# Reading mutations in a minibinder against TsaE

The target was tRNA threonylcarbamoyladenosine biosynthesis protein TsaE, from Bacteroidota.

Target sequence: MEWIFSLENIEEAAGALLQHTGSTGVIAFYGQMGAGKTTFIKTLCQVLGTEDWVNSPSFALVNEYLSSEGIPIYHFDFYRIKNIQEALDMGCTEYFETPGTLSLVEWPELITSLLPPDTWRATLEVLPSGERKLTVSRG

Starting binder sequence: RSIIEELREMAAEPGATPKKLFLRFWRQLGREGVAESFRAEARELVKKYRGPSLLQKFLRKVEELYRRIKEAQQ

Here is the predicted structure of the unmutated complex.
């Protein structure tokens, strides 16, 4: 599944993603710095009706939110981890395995082996036009 | 110590909210393999009792729900 979008219709792309993946599970976001992963994740949280968005997780590696429907949403940012043990120490696998939750993972490269086998892979690219291309696949 | 004792301790901390307690409770229900009907009840509680002023009422409802969960598992 692929979507091409700009800031003007980013909410439509976020809604389409959720219709495709569902509102629970694990979505791992790939893409270069500046591709808009954090902005897209913020938009996903807004579509899901969260009230208290905080920008990227800092020292805790994860921020926790609650959707308007009562679904826990976990936003991970592994950009600054030094090794996979830091992710294990904060218990990321427990978050991934908790039923009825949504985990949104930035910078999953160092923790690929910890991702569930049914993880959605979302890749965000910047096109020459300045638009974004979101490509989503399972596993 | 039990999940209820842990939630009571969390409720005594500054900045405690039903959201924070619910997030911890939800993980525990997942660990215990609790039936979906009970998990759905828990979700409805946090939707109804969202504000910080409702913290103690939320906690009481969670305690009642958890008692029913433990009784159903016997």

All structures and changes in binding described here were predicted by computation, not measured.

## The binder's second helix and its neighbours

The first candidate changed binder Trp26 to Gln, Arg27 to Met and Arg50 to Gln, and the predicted verdict was an impaired binder. In the starting design, Trp26 lay against target Pro72 and hydrogen-bonded to the Pro99 backbone. Arg27 formed salt bridges with target Glu64 and Glu94, while Arg50 bonded to the backbone of target Ser67 and Ser68. The variant could not be placed reliably, so no single loss could be blamed. The starting design was kept.

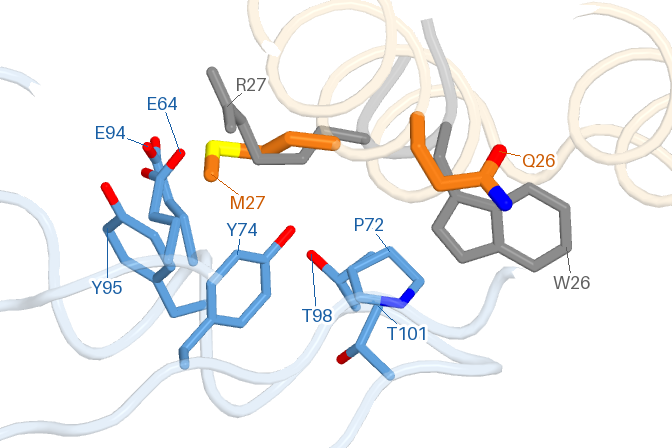
Binder Arg27 to Met and Trp26 to Gln, with old side chains gray, new ones orange, and target residues including Glu64, Pro72 and Glu94 blue. Dashes in these pictures mark polar contacts in a single prediction; the text counts only contacts that most of the models share.

As far as predicted binding went, changing binder Lys19 to Trp, Arg27 to Thr and Lys47 to Asn was detrimental. Each original residue had paired with acidic target groups: Lys19 with Asp52, Arg27 with Glu64 and Glu94, and Lys47 with Glu69. Lost charge pairing or the bulk of tryptophan might have been responsible, but no dependable complex emerged to settle it. The mutations were dropped.

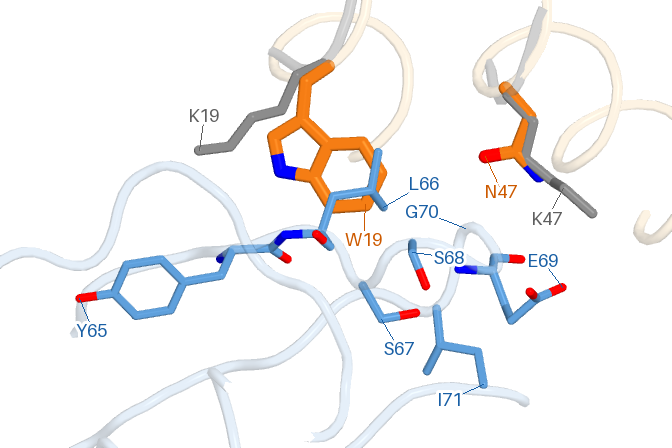
Binder Lys19 to Trp and Lys47 to Asn, laid onto the earlier pose near target Tyr65, Leu66 and Glu69.

Introducing Leu23 to Val, Trp26 to Arg and Arg50 to Lys into the binder lowered predicted binding. Leu23 had rested against target Glu64 and Pro72, sharing the proline with binder Trp26. A shorter valine and a charged arginine plausibly covered that nonpolar ring less well, although the variant's placement was uncertain and Lys50 could also have contributed. The starting design stayed.

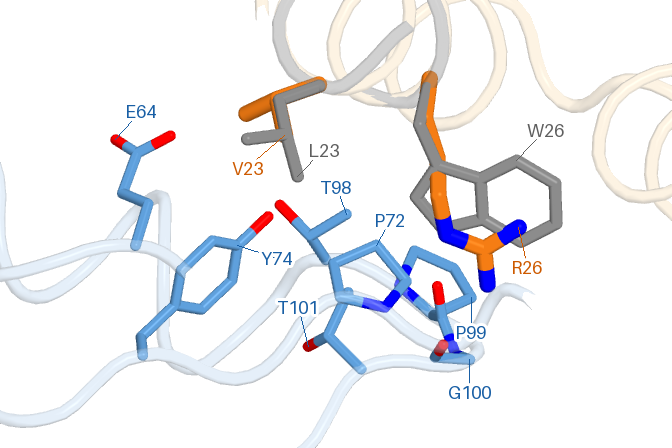
Binder Trp26 to Arg and Leu23 to Val, laid onto the earlier pose near target Glu64, Pro72 and Pro99.

Trp26 to Asn alone in the binder was expected to lower affinity for the target, and was not kept. Tryptophan offers both a broad ring, which had met target Pro72, and a hydrogen-bond donor suited to the Pro99 backbone. Asparagine can also donate a hydrogen bond, but has much less reach and surface. No trustworthy structure resulted, but a need for the large ring would also fit the candidates carrying Gln26 and Arg26.

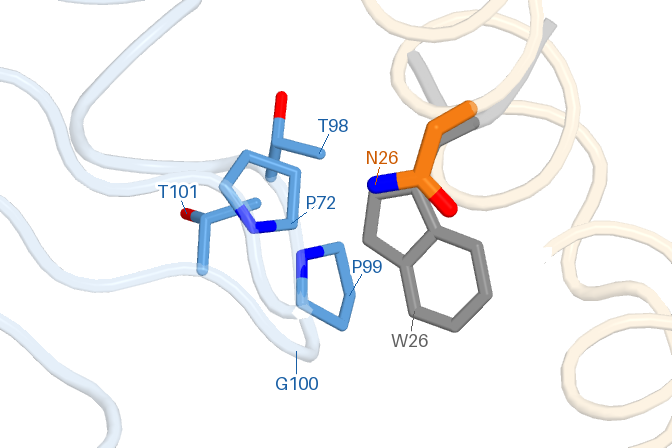
Binder Trp26 to Asn beside target Pro72, Thr98 and Pro99.

For binder Lys19 to Ala, the predicted verdict was a greatly improved binder. Lysine had made a salt bridge with target Asp52, bonded to the Glu64 backbone and touched Tyr65 and Leu66. Alanine kept only the Leu66 contact. Elsewhere, however, binder Arg43 gained hydrogen bonds to the backbone of target Gly70 and Gly100, and binder Arg50 to that of Leu66. The small, helix-friendly side chain may have let the binder settle more comfortably, suggesting that even a residue with attractive contacts can hinder the overall fit. This became the best design so far.

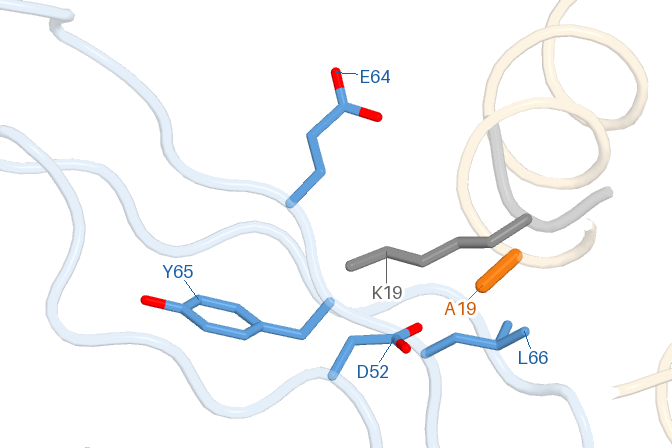
Binder Lys19 to Ala beside target Asp52, Glu64, Tyr65 and Leu66.

## The first helix and the patch around target Glu94

In terms of predicted binding, changing binder Ala12 to Ser was beneficial. Neither residue, in the first helix, made lasting contact with the target. Binder Ala19 gained contact with target Trp53, while binder Arg50 lost its hydrogen bond and packing with target Leu66. These mixed shifts did not explain the gain. Ser12 was carried forward with Ala19.

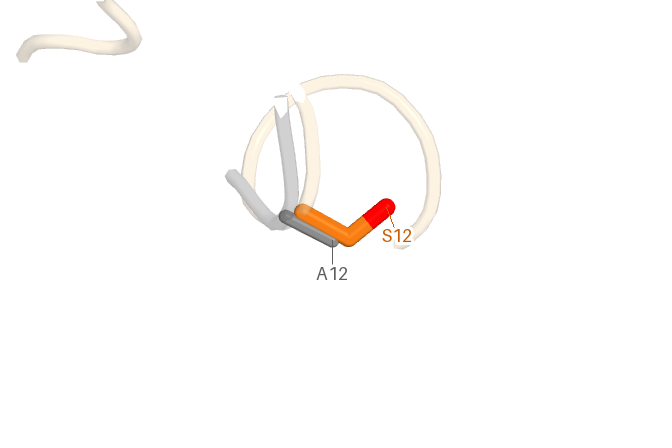
Binder Ala12 to Ser, with no target residue near enough to be drawn.

Introducing Arg31 to Lys into the binder's second helix reduced modelled binding. Arginine had lain against target Glu94 and formed a salt bridge with it, whereas lysine found no steady partner. Binder contacts with target Trp53, Glu64 and Ser68 were lost too. Since the charge was unchanged, arginine's longer reach and broad guanidinium group probably mattered. Arg31 was retained.

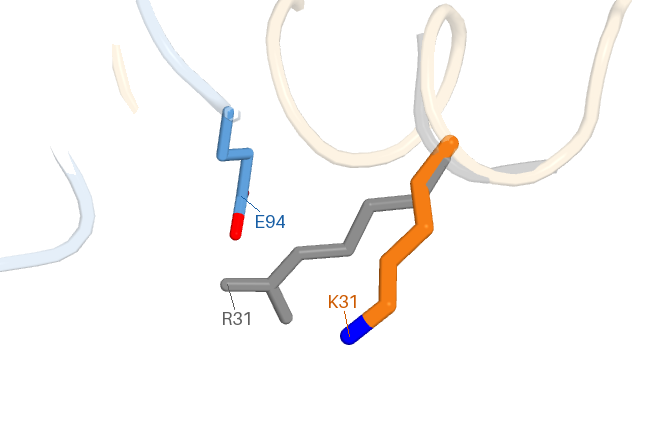
Binder Arg31 to Lys beside target Glu94.

Arg27 to Leu in the binder was expected to leave affinity about the same. In the best design so far, Arg27 no longer showed its original salt bridges and simply leaned on target Tyr95. Leucine touched target Thr98 instead, while binder Arg50 shifted from target Ser68 to Leu66. One packing contact apparently substituted for another, suggesting that charge was dispensable at position 27. With no clear advantage, the mutation was not adopted.

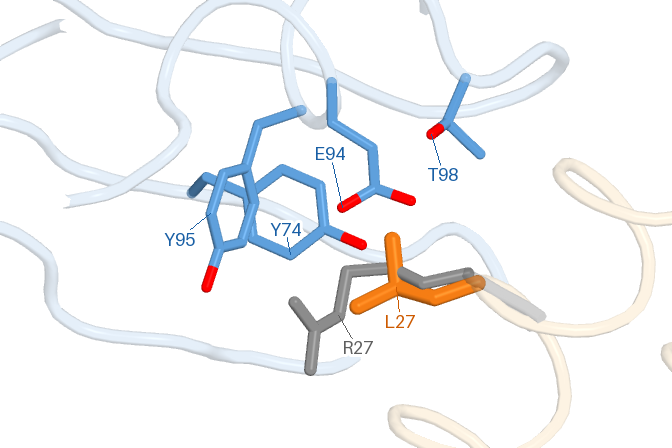
Binder Arg27 to Leu among target Tyr74, Glu94, Tyr95 and Thr98.

## The target strand at Leu66 and the adjoining loop

The candidate combining binder Ala19 to Ile, Val46 to Ile and Arg50 to His was predicted to be a greatly impaired binder. Ala19 and Val46 had both touched target Leu66, and Arg50, in a binder loop, had paired with target Glu51 and bonded to the Ser68 backbone. Larger branched residues may have crowded Leu66, while histidine lacks arginine's reach and dependable charge. No credible complex was available to separate these possibilities, and the candidate was set aside.

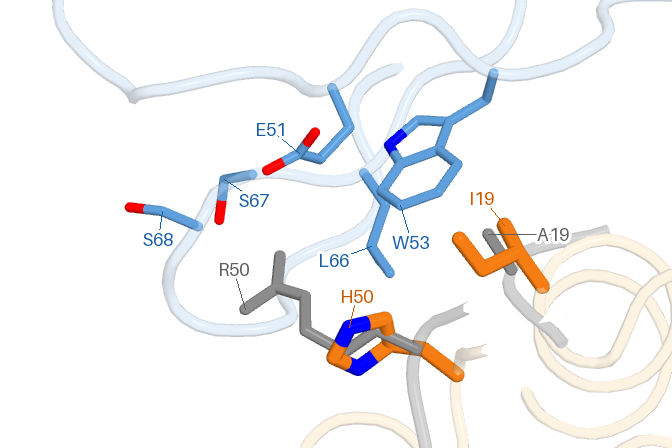
Binder Arg50 to His and Ala19 to Ile near target Glu51, Trp53, Leu66 and Ser68.

As far as computed binding went, changing binder Ala19 to Leu, Leu23 to Phe and Arg43 to Leu was strongly detrimental. Ala19 had met target Trp53 and Leu66, and Leu23 had fitted against target Glu64, Tyr65 and Pro72. The mutations added bulk at both sites and removed the arginine that bonded to target Gly70 and Gly100. Any of these could have hurt, and the bound arrangement was unresolved. None was kept.

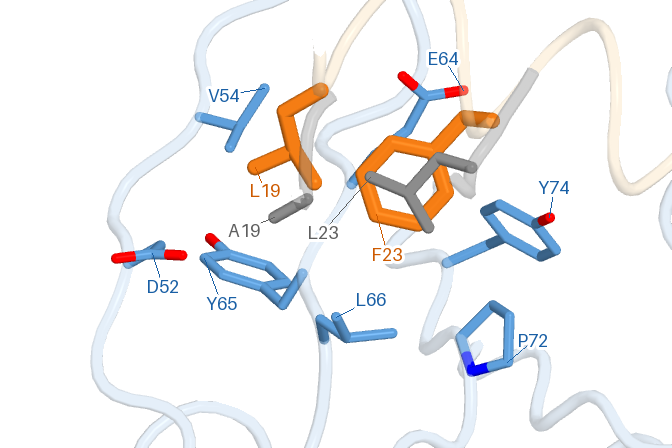
Binder Leu23 to Phe and Ala19 to Leu near target Val54, Glu64, Leu66 and Pro72.

Introducing Arg43 to Ile alone into the binder's third helix sharply lowered predicted binding. Arginine had lain along target Glu69 and Gly70 and bonded to the Gly70 and Gly100 backbone. The variant had no reliable placement, but a short, branched hydrocarbon seemed a poor substitute for a flexible, positive side chain beside this acidic, polar surface. Arg43 stayed.

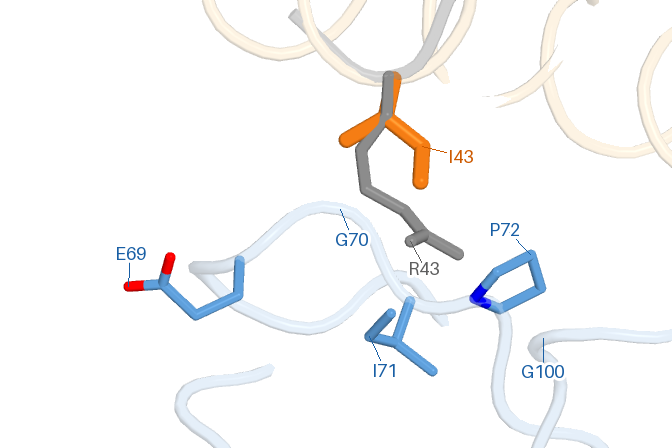
Binder Arg43 to Ile beside target Glu69, Gly70 and Gly100.

Phe22 to Met, Arg27 to Met and Arg50 to Leu in the binder were together expected to lower affinity greatly. The Phe22 ring had spanned target Leu66 and Pro72, Arg27 had touched target Tyr95, and Arg50 had held target Glu51 and Ser68. Because position 27 had tolerated leucine, the other mutations were likelier causes, though neither was isolated and the complex was uncertain. The best design so far was unchanged.

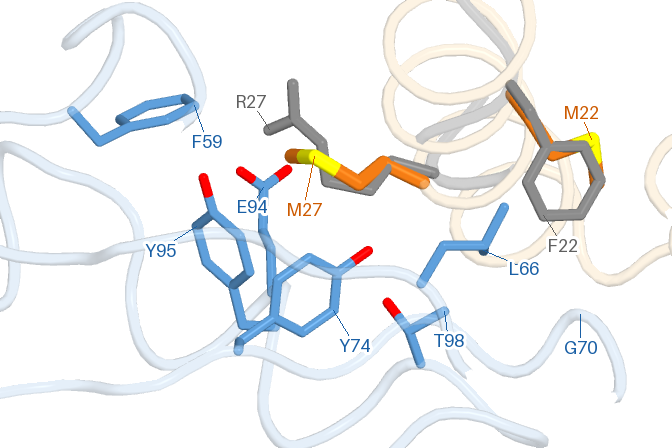
Binder Arg27 to Met and Phe22 to Met near target Leu66, Gly70, Glu94 and Tyr95.

For binder Ala19 back to Lys, the computed verdict was a severely impaired binder. Alanine had sat against target Trp53 and Leu66, and restoring lysine left no convincing bound structure. This mirrored the earlier result, now with Ser12 present, and supported the inference that the site suited a small residue. Candidates carrying Trp, Ile or Leu here agreed, although each had other mutations. Ala19 remained.

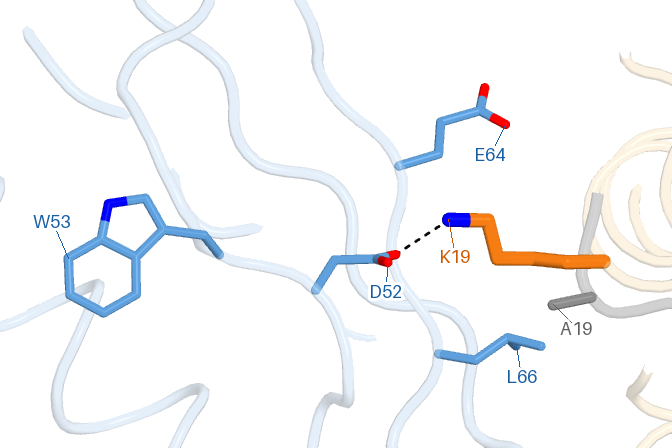
Binder Ala19 to Lys beside target Asp52, Trp53, Glu64 and Leu66.

## Around target Trp53, Glu69 and Gly70

For predicted binding, changing binder Lys20 to Leu, Arg31 to Pro and Arg43 to Val was highly detrimental. Lys20 had only grazed target Trp53, but Arg31 had paired with target Glu94, and Arg43 had engaged target Glu69, Gly70 and Gly100. Both arginines had already been sensitive to single mutations, and proline tends to disrupt a helix. These were plausible causes in the absence of a dependable structure. The candidate was discarded.

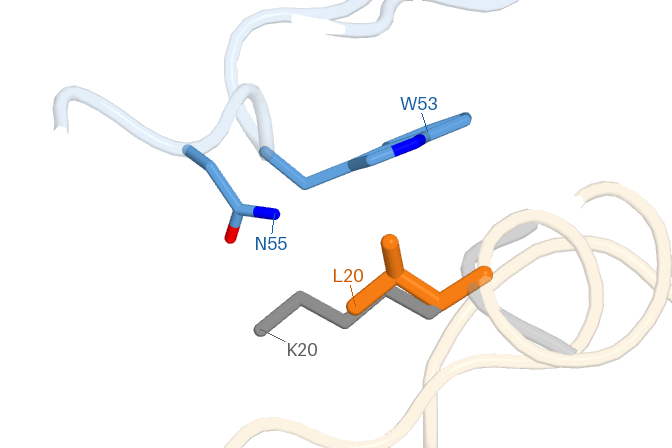
Binder Lys20 to Leu, laid onto the earlier pose near target Trp53 and Asn55.

Introducing Lys20 to Thr, Phe22 to Met and Lys47 to Glu into the binder greatly weakened modelled binding. Lys47 had formed a salt bridge with target Glu69, so glutamate probably turned attraction into repulsion. Methionine also removed the ring covering target Leu66 and Pro72, while Lys20 had little contact to lose. The variant could not be positioned with confidence, and the share of each mutation stayed unknown. None was carried forward.

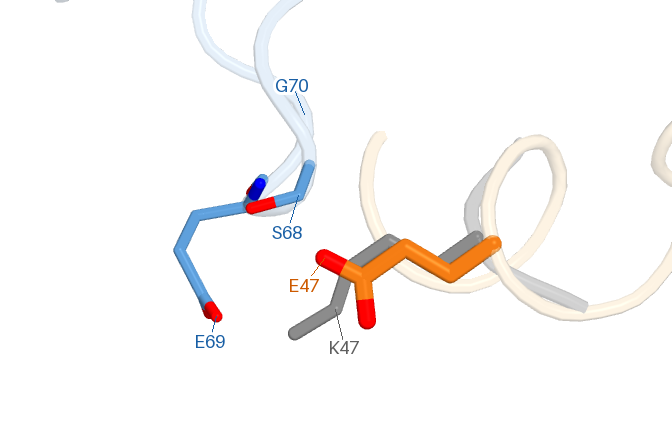
Binder Lys47 to Glu, laid onto the earlier pose near target Ser68, Glu69 and Gly70.

Ala16 to Gly, Phe22 to Tyr and Gly51 to Asp in the binder were expected to raise affinity. Tyrosine preserved the ring's contacts with target Leu66 and Pro72, and added packing and a backbone hydrogen bond at Gly70. Binder Arg43 lost its hydrogen bonds to target Gly70 and Gly100, and binder Arg50 traded target Ser68 for Leu66. The tyrosine hydroxyl offered an appealing explanation, since binder loop positions 16 and 51 made no persistent target contact before or after. Those mutations could still have altered loop shape, however, so the credit belonged to the combination, which became the best design so far.

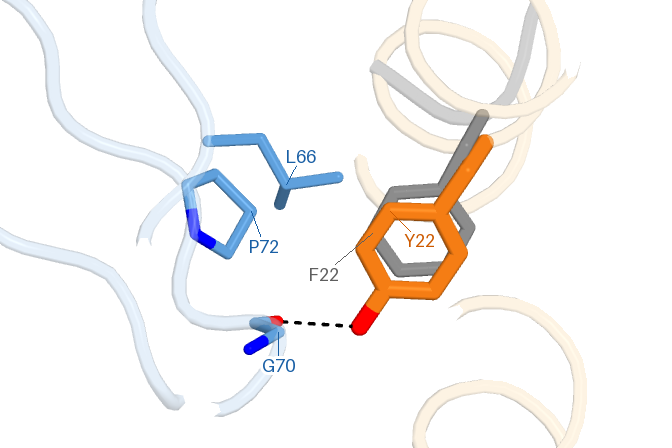
Binder Phe22 to Tyr beside target Leu66, Gly70 and Pro72.

For binder Arg43 to Trp, the predicted verdict was a greatly impaired binder. Arginine by now only rested against target Glu69 and Gly70, yet replacing it again left no reliable complex. Its former hydrogen bonds therefore seemed insufficient to explain its importance. Flexibility and positive charge near Glu69 would better account for the results with both isoleucine and tryptophan. The mutation was rejected.

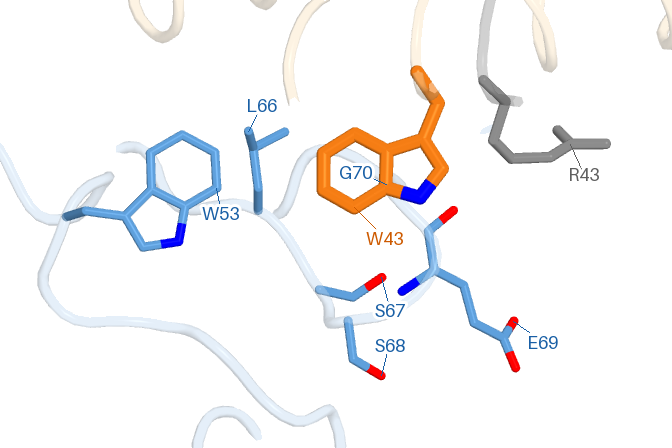
Binder Arg43 to Trp with target residues including Leu66, Glu69 and Gly70.

## The whole interface

The best design overall carried Ala12 to Ser, Ala16 to Gly, Lys19 to Ala, Phe22 to Tyr and Gly51 to Asp. It was predicted to bind far better than the starting design, with a confidently modelled interface.

Final binder sequence: RSIIEELREMASEPGGTPAKLYLRFWRQLGREGVAESFRAEARELVKKYRDPSLLQKFLRKVEELYRRIKEAQQ

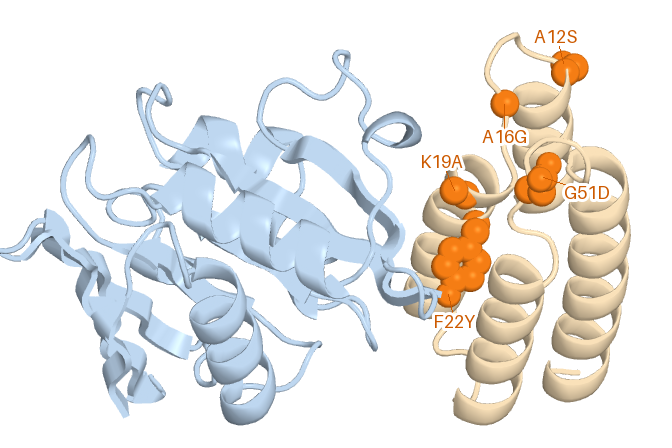
The final complex, with the target pale blue, the binder pale orange and side chains that differ from the start as orange spheres.

The predictions favored a small residue at binder position 19 and aromatic rings at 22 and 26. In the final model, Ala19 touched target Val54, and Leu23 spanned target Val54 and Pro72. Tyr22 covered target Leu66 and Pro72 and bonded to the Gly70 backbone, while Trp26 likewise combined packing on target Pro72 with a bond to Pro99. Binder Val46 added nonpolar contact with Leu66, though neither it nor positions 22 and 23 were tested alone.

Around this centre, the predictions favored long, positive binder side chains facing target acids: Arg31 at Glu94, Arg43 and Lys47 beside Glu69, and Arg50 at Glu51. Single mutations supported Arg31 and Arg43, whereas the case for Lys47 and Arg50 rested on combinations. Binder Arg27 ended up paired with target Glu64 and Glu94 again, but had earlier tolerated leucine. Away from the interface, Ser12 was favored for reasons the contacts did not reveal.

The changes to avoid, by these predictions, were a long or bulky residue at binder position 19, loss of the rings at 22 and 26, a hydrophobic replacement at 43, even the conservative lysine at 31, and probably a negative charge facing target Glu69.